# Fitting a minibinder to a DinB-like protein

Our target is a bacterial DinB-like domain-containing protein. The site runs along its helices and onto neighbouring loops, mixing hydrophobic patches with polar side chains.

Here is the target: MSQNEIQRIDDQIRRAFEGPAWHGPAVKEVLLGVDAKLASARPIAKAHSIWEITLHINIWHVGVRKRLQGEIVDLSLQEEWPPADSSQEAWNDLLRRLQESYDALRKEVLRHSDEELSRLAPGSKETLYATLHGLIQHDLFHAGQIAVFKKSVT

We start from a 63-residue binder, two helices joined by a loop: MYTKKELLELMVEISEEYEKYARAFYSDANDEGYGDLSAEEFFSVVAELLRKKRAILEELDKL

Co-folded model of the target and the binder:
Amino acid sequence: MSQNEIQRIDDQIRRAFEGPAWHGPAVKEVLLGVDAKLASARPIAKAHSIWEITLHINIWHVGVRKRLQGEIVDLSLQEEWPPADSSQEAWNDLLRRLQESYDALRKEVLRHSDEELSRLAPGSKETLYATLHGLIQHDLFHAGQIAVFKKSVT
Amino acid sequence: MYTKKELLELMVEISEEYEKYARAFYSDANDEGYGDLSAEEFFSVVAELLRKKRAILEELDKL
């Protein structure tokens, strides 16, 4: 079956995560040089830390992949919080999990056909097409959020 | 005119707005009471928020 739109979506997922992104920094680009101390920093009490933003990116990669696999996942309820100790080991583990969730998402996207993109995501009012483009936008927005954070503190 | 702290505060506001729209758009389909944020409306809002993000980054690059 046709995969022309699937291939375009996969390329956009790759650009949003690995770069080069069309309209701003990619996720991996903004995380370069971020250690556990910077990731856990909270210069403004209301601002999410880089660690929290990165967890949010990761859990959405997992949730969207699960939706593509036929699971009902309410993405609005997916949360994970940083560990209490905020160690460098825990940060490195998150970065490893982030790479893994991204790789698994792309693999699952490439198993789909263009015809499936008009179907509703399980338990959702939105199509798989809107879900996947929404994920691309989600990664781009949060990468920019991290970029603003980094430039504001250096 | 803006300081780095003010630009970060503006980004926090934009991020809160984004999360509000994303929660409404990606909520469970069994919430019939919300009904109304189309994909077109959502992606239009996100495009505007992304433009505001780019403007904040451009101002930070001047500092």

Every structure and outcome here is computed, with nothing measured at the bench. Each mutant is built from and compared with the best design so far, which we call the reference. Edited residues are always the binder's, and the partners they touch are the target's.

## The helical faces

We begin with Ile14 to Val and Tyr26 to Phe, in helix 1. Ile14 touches target Phe141, while Tyr26 lies against Trp60, Leu75 and Gly134. With these edits, contact with the target should strengthen, and the mutant becomes the reference. Those contacts persist, and Phe26 adds Thr131. This largely nonpolar patch may prefer a ring without a hydroxyl, though either edit could be responsible.

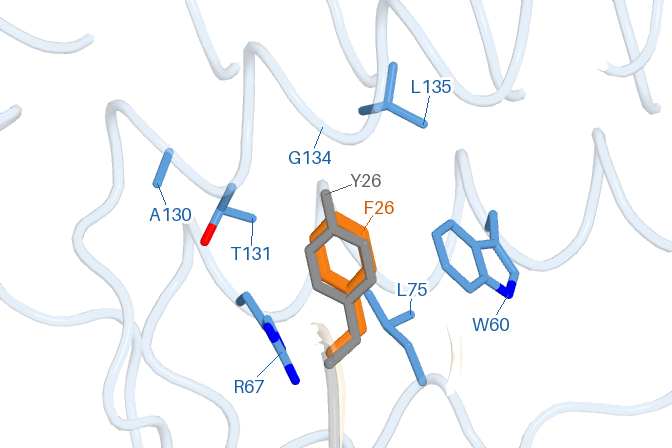
Tyr26 to Phe near target Trp60, Leu75 and Thr131, with the old side chain gray, the new one orange and target residues blue. Throughout, dashed lines are the polar contacts of just the one model drawn; only those that persist from model to model count as bonds in the text.

Next come Met11 to Arg and Arg54 to Tyr, one on each helix. Met11 rests on target Phe141, Gln145 and Val148, and Arg54 grazes His23. Binding-wise, this mutant is predicted to be severely impaired. It cannot be placed reliably on the target, possibly because a charge now faces a hydrophobic surface.

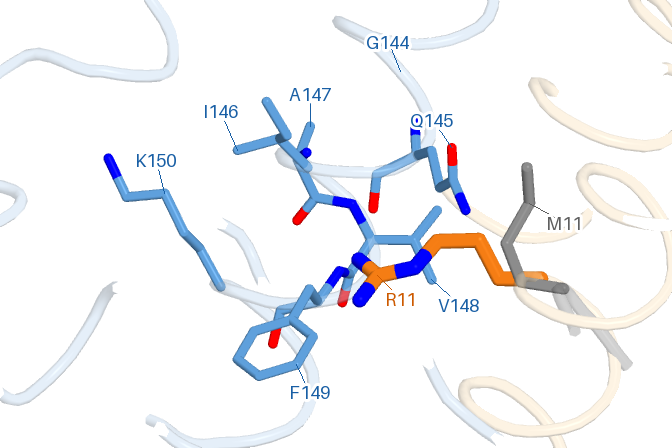
Met11 to Arg, overlaid on the reference pose, near target Gln145 and Val148.

Now take Glu19 to Leu and Leu60 to His. Glu19 hydrogen-bonds to target His56, and Leu60, late in helix 2, meets Val148, Lys151 and Ser152. The pair is likely very detrimental to binding. No dependable pose emerges, which could reflect disturbed polar contact, poorer packing or both.

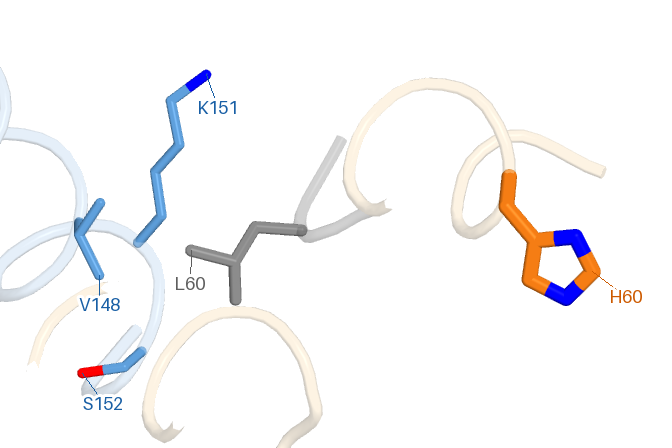
Leu60 to His, overlaid on the reference pose, near target Val148, Lys151 and Ser152.

Consider Ser15 to Ala with Tyr18 to Phe. Ser15 touches target Phe141 and hydrogen-bonds to Gln145, while Tyr18 contacts His138, Phe141 and His142. Binding should persist about unchanged, so the reference stays. Ala15 replaces the hydrogen bond with packing and Phe18 keeps the ring's partners, suggesting that neither hydroxyl is essential.

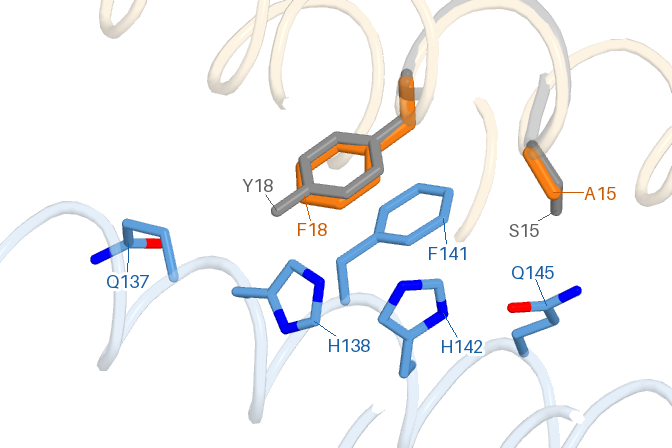
Ser15 to Ala and Tyr18 to Phe beside target His138, Phe141 and Gln145.

## The connecting loop and the helices beside it

We turn to Phe25 to Met and Tyr34 to Trp. Phe25 sits on target Glu126 and Ala130, whereas Tyr34, in the loop, has no regular partner. Predicted binding is impaired. Met25 keeps the same neighbours and Trp34 gains none, so the contacts leave this unexplained.

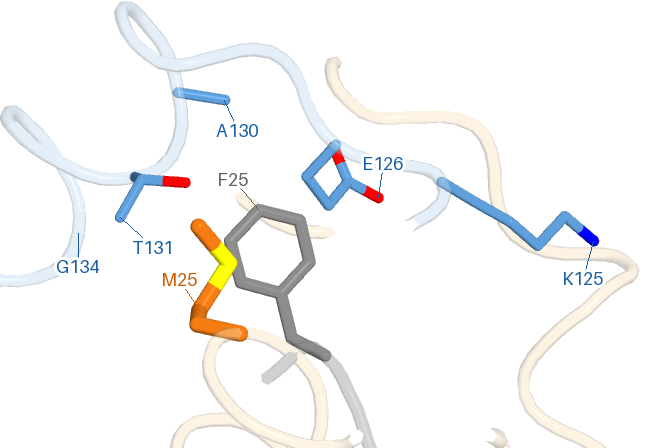
Phe25 to Met beside target Glu126 and Ala130.

Tyr18 to Phe returns, now with Glu19 to Asp. Tyr18 lies against target His138, Phe141 and His142, and Glu19 hydrogen-bonds to His56. The pair is likely beneficial for binding, and both edits enter the reference. Phe18 retains its partners, while Asp19 only brushes His56 and His142. The earlier neutral result with Phe18 hints at a role for Asp19, but neither edit is tested alone, and a new backbone hydrogen bond also links binder Asp28 to target Asp74.

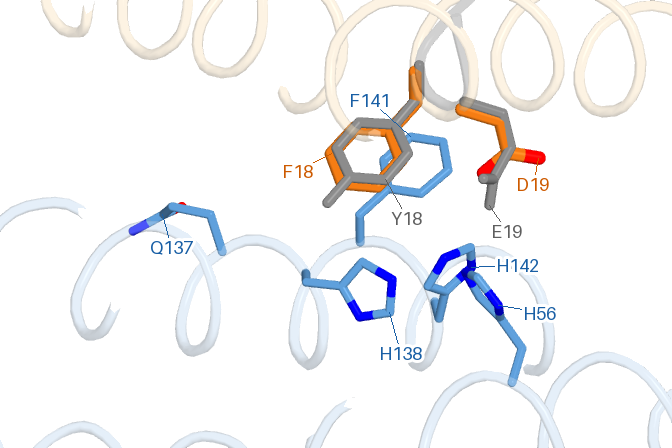
Tyr18 to Phe and Glu19 to Asp beside target His56, Phe141 and His142.

Next are Glu32 to Ser and Phe43 to Ser. Glu32, in the loop, makes no lasting contact; Phe43, on helix 2, covers target Ala130, His133, Gly134 and Gln137. When these edits are applied, contact should weaken. Ser32 stays unengaged, Ser43 just reaches Gln137, and binder Asp28 and Ala29 lose their backbone hydrogen bonds. Serine is probably too small for this patch.

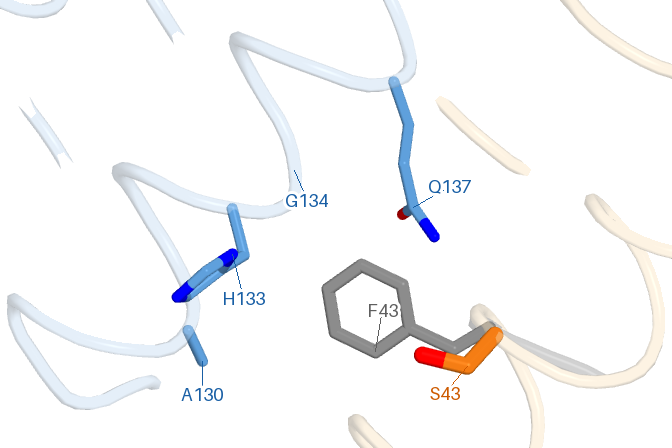
Phe43 to Ser beside target Ala130, His133, Gly134 and Gln137.

Now we try Ser38 to Arg and Val46 to Tyr. Ser38 has no consistent partner, and Val46 touches target Gln137. For binding, this mutant is modelled as impaired. Arg38 grazes Glu126, and Tyr46 hydrogen-bonds to Gln137 and reaches Phe141. However, binder Asp28 and Ala29 again lose their backbone bonds, which may outweigh those gains.

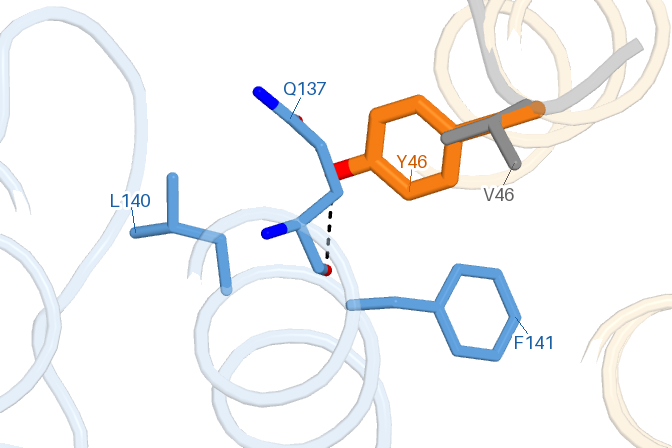
Val46 to Tyr beside target Gln137, Leu140 and Phe141.

Take Leu8 to Trp with Leu37 to Asn. Leu8, early in helix 1, nestles among target Pro43, Ile44, Ala47, Phe149 and Ser152, while Leu37 skims Glu126 from the loop. Relative to the reference, the pair is likely detrimental. Trp8 adds Val153, and Asn37 still skims Glu126. Tryptophan may crowd the pocket, although the contacts show no clear cause.

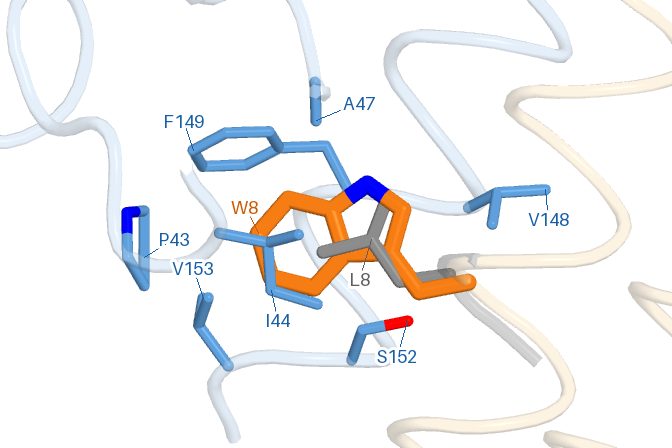
Leu8 to Trp among target Ile44, Phe149 and Val153.

Then come Phe18 to Leu and Phe42 to Arg. Phe18 meets target His138, Phe141 and His142; Phe42 lightly touches Gln137's helical neighbour Gly134. With both applied, binding should weaken sharply. Leu18 loses both histidines and binder Phe26 loses Gly134, although Arg42 forms a salt bridge with Glu126. Since tyrosine and phenylalanine both reach those histidines, position 18 seems to need a broad ring.

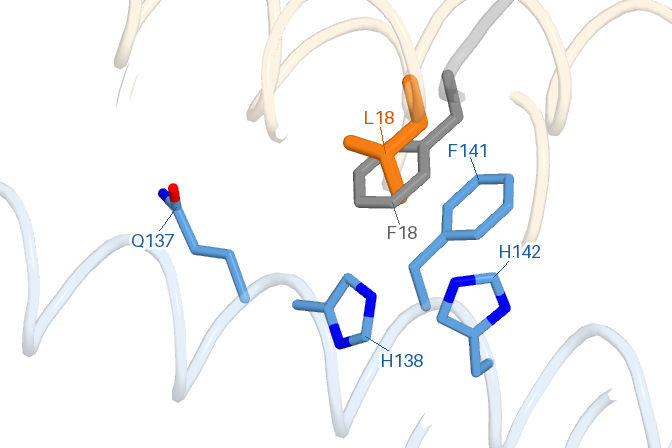
Phe18 to Leu beside target His138, Phe141 and His142.

We revisit Ser15 to Ala, with Asp28 to Gly. Ser15 hydrogen-bonds to target Gln145, and Asp28 bonds through its backbone to Asp74, despite their like charges. Predicted binding is essentially unchanged, and we keep the reference. Ala15 rests against Phe141 and Gln145, Gly28 lets go, and binder Asp19 and Arg23 find new partners. Those contacts and reduced repulsion may offset the losses.

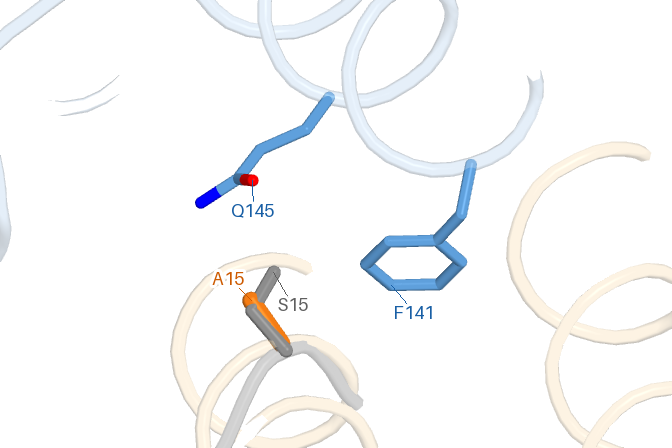
Ser15 to Ala beside target Phe141 and Gln145.

## The helix ends and the flanking patches

Here we pair Gly35 to Gln with Leu60 to Trp. Gly35 makes a backbone hydrogen bond to target Lys125, and Leu60 contacts Val148, Lys151 and Ser152. These edits are likely detrimental to binding. Gln35 loses the bond, perhaps because the loop needs glycine's flexibility. The tryptophan keeps leucine's partners, but binder Lys4 parts from Ser152 and Thr154.

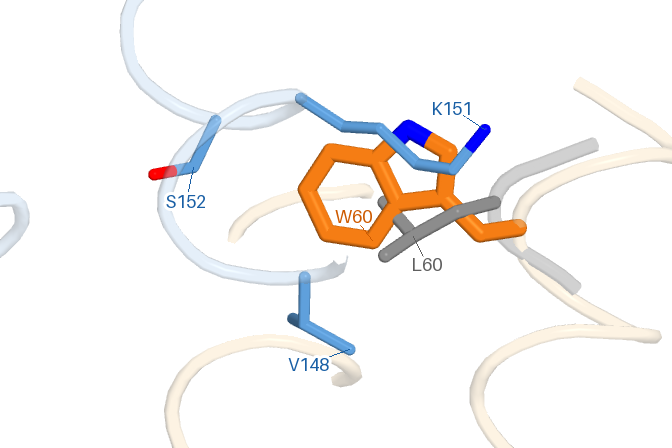
Leu60 to Trp beside target Val148, Lys151 and Ser152.

Now consider Ala29 to Tyr and Ala39 to Tyr. Ala29 bonds backbone to backbone with target Gly123 and touches Ser124; Ala39 brushes Glu126 and Ala130. Contact with the target should weaken. Tyr39 settles against Tyr129 and Ala130, but Tyr29 disengages and binder Asp28 leaves Asp74. The loop may have little room for a ring.

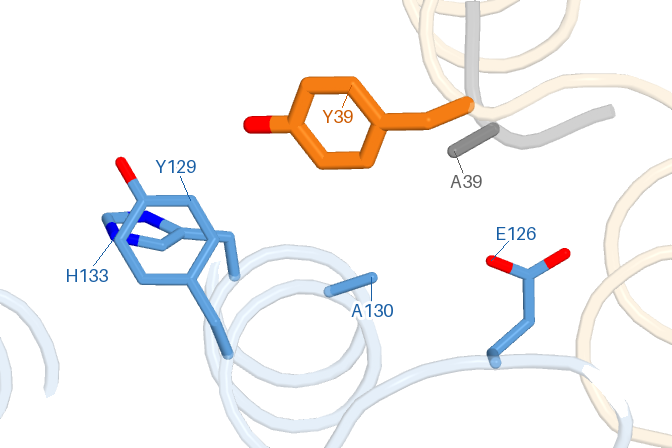
Ala39 to Tyr beside target Tyr129 and Ala130.

Next we make Leu8 to Lys and Val46 to Met. Leu8 fills the pocket around target Ile44 and Phe149, and Val46 touches Gln137. Binding-wise, we expect this mutant to be greatly impaired. Its placement is too uncertain to read contacts from, but burying lysine's charge among nonpolar groups is a plausible cost.

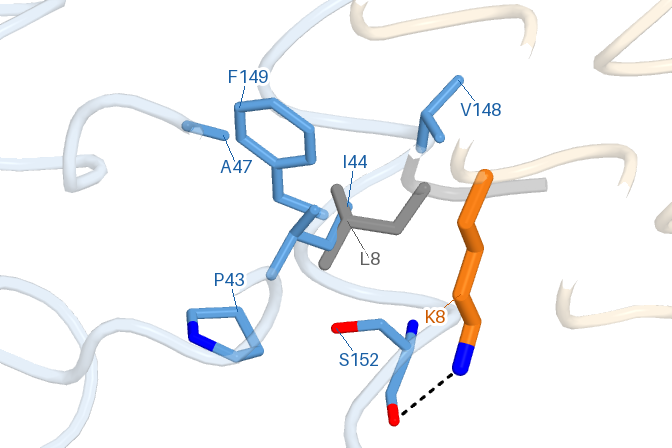
Leu8 to Lys near target Ile44, Ala47 and Phe149.

Take Val12 to Ile with Phe43 to Trp. Val12 touches target Lys46 and Ala47, and Phe43 spans Ala130, His133, Gly134 and Gln137. The pair is likely highly detrimental. Ile12 trades Lys46 for Ile44, Trp43 loses Gln137, and binder Asp28 loses its backbone bond. Together with the serine mutant, this suggests that position 43 is sensitive to size in both directions.

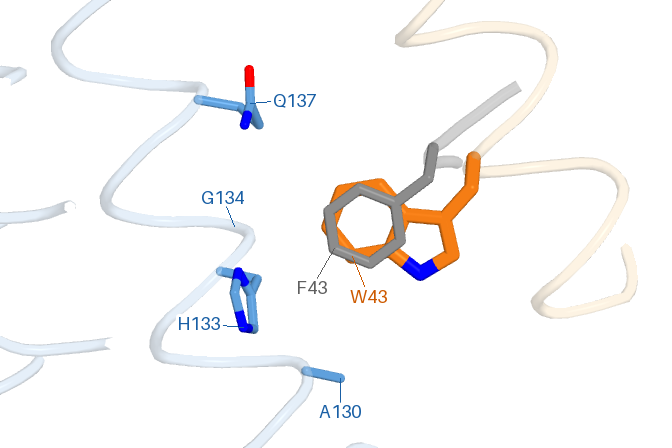
Phe43 to Trp beside target Ala130, His133 and Gln137.

We move to Asp36 to Val and Ile56 to Val. Asp36 grazes target Lys125 from the loop, and Ile56, on helix 2, leans on Val148. When these edits are applied, binding should weaken. Both valines keep the old contacts, so no cause is evident.

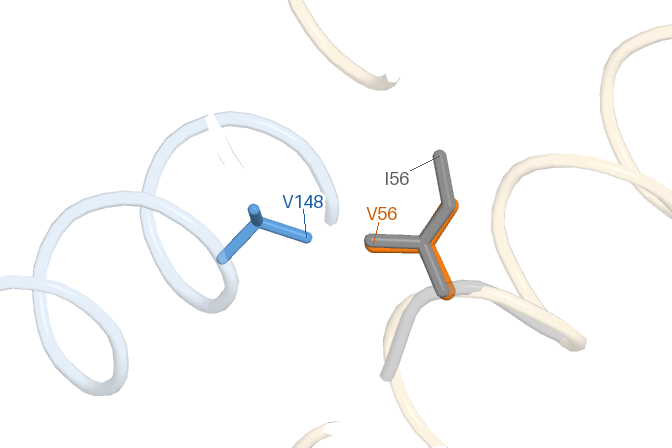
Ile56 to Val beside target Val148.

Consider Leu60 to Ala with Asp61 to Pro. Leu60 lies against target Val148, Lys151 and Ser152, and Asp61 forms a salt bridge with Lys151. Predicted binding is heavily impaired. Both new residues touch only Lys151, the salt bridge disappears, and binder Leu57 loses that lysine too. Lost packing and charge pairing probably contribute, and proline may distort the helix.

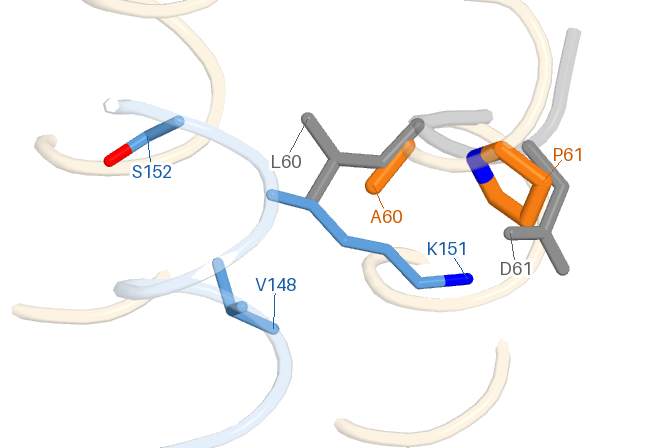
Leu60 to Ala and Asp61 to Pro beside target Val148, Lys151 and Ser152.

## The whole interface

The best design carries Ile14 to Val, Tyr18 to Phe, Glu19 to Asp and Tyr26 to Phe. It is predicted to bind better than the start, with a confidently modelled interface.

Its sequence is: MYTKKELLELMVEVSEEFDKYARAFFSDANDEGYGDLSAEEFFSVVAELLRKKRAILEELDKL

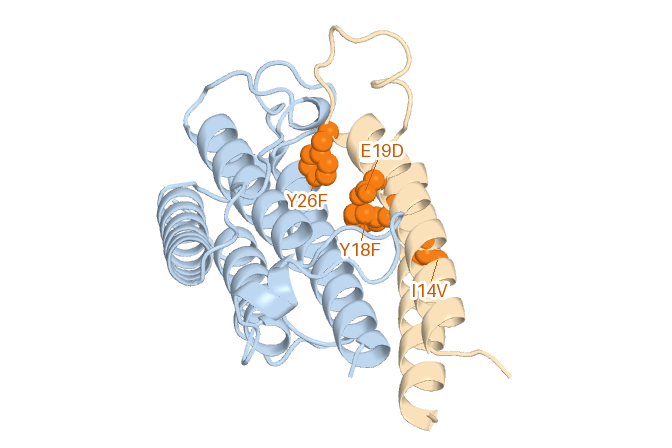
The final complex, with the target pale blue, the binder pale orange and side chains that differ from the start as orange spheres.

So what does this target want? Because the edits come in pairs, lessons about single positions remain inferences. The predictions favor a hydrophobic stripe: binder Leu8 in the pocket by target Phe149, Met11, Val14 and Leu50 on target Phe141, and Ile56, Leu57 and Leu60 around target Val148. They also favor phenylalanine at binder positions 18, 25, 26 and 43.

Around this core, they favor aspartate at binder position 19, an acid at 61 facing target Lys151, and small residues at 29 and 35 that let the loop make backbone hydrogen bonds. Position 15 appears to accept serine or alanine. They disfavor charges at binder positions 8 and 11, losing the ring at 18, markedly resizing 43 or 60, and bulky additions that gain a local contact while loosening the loop.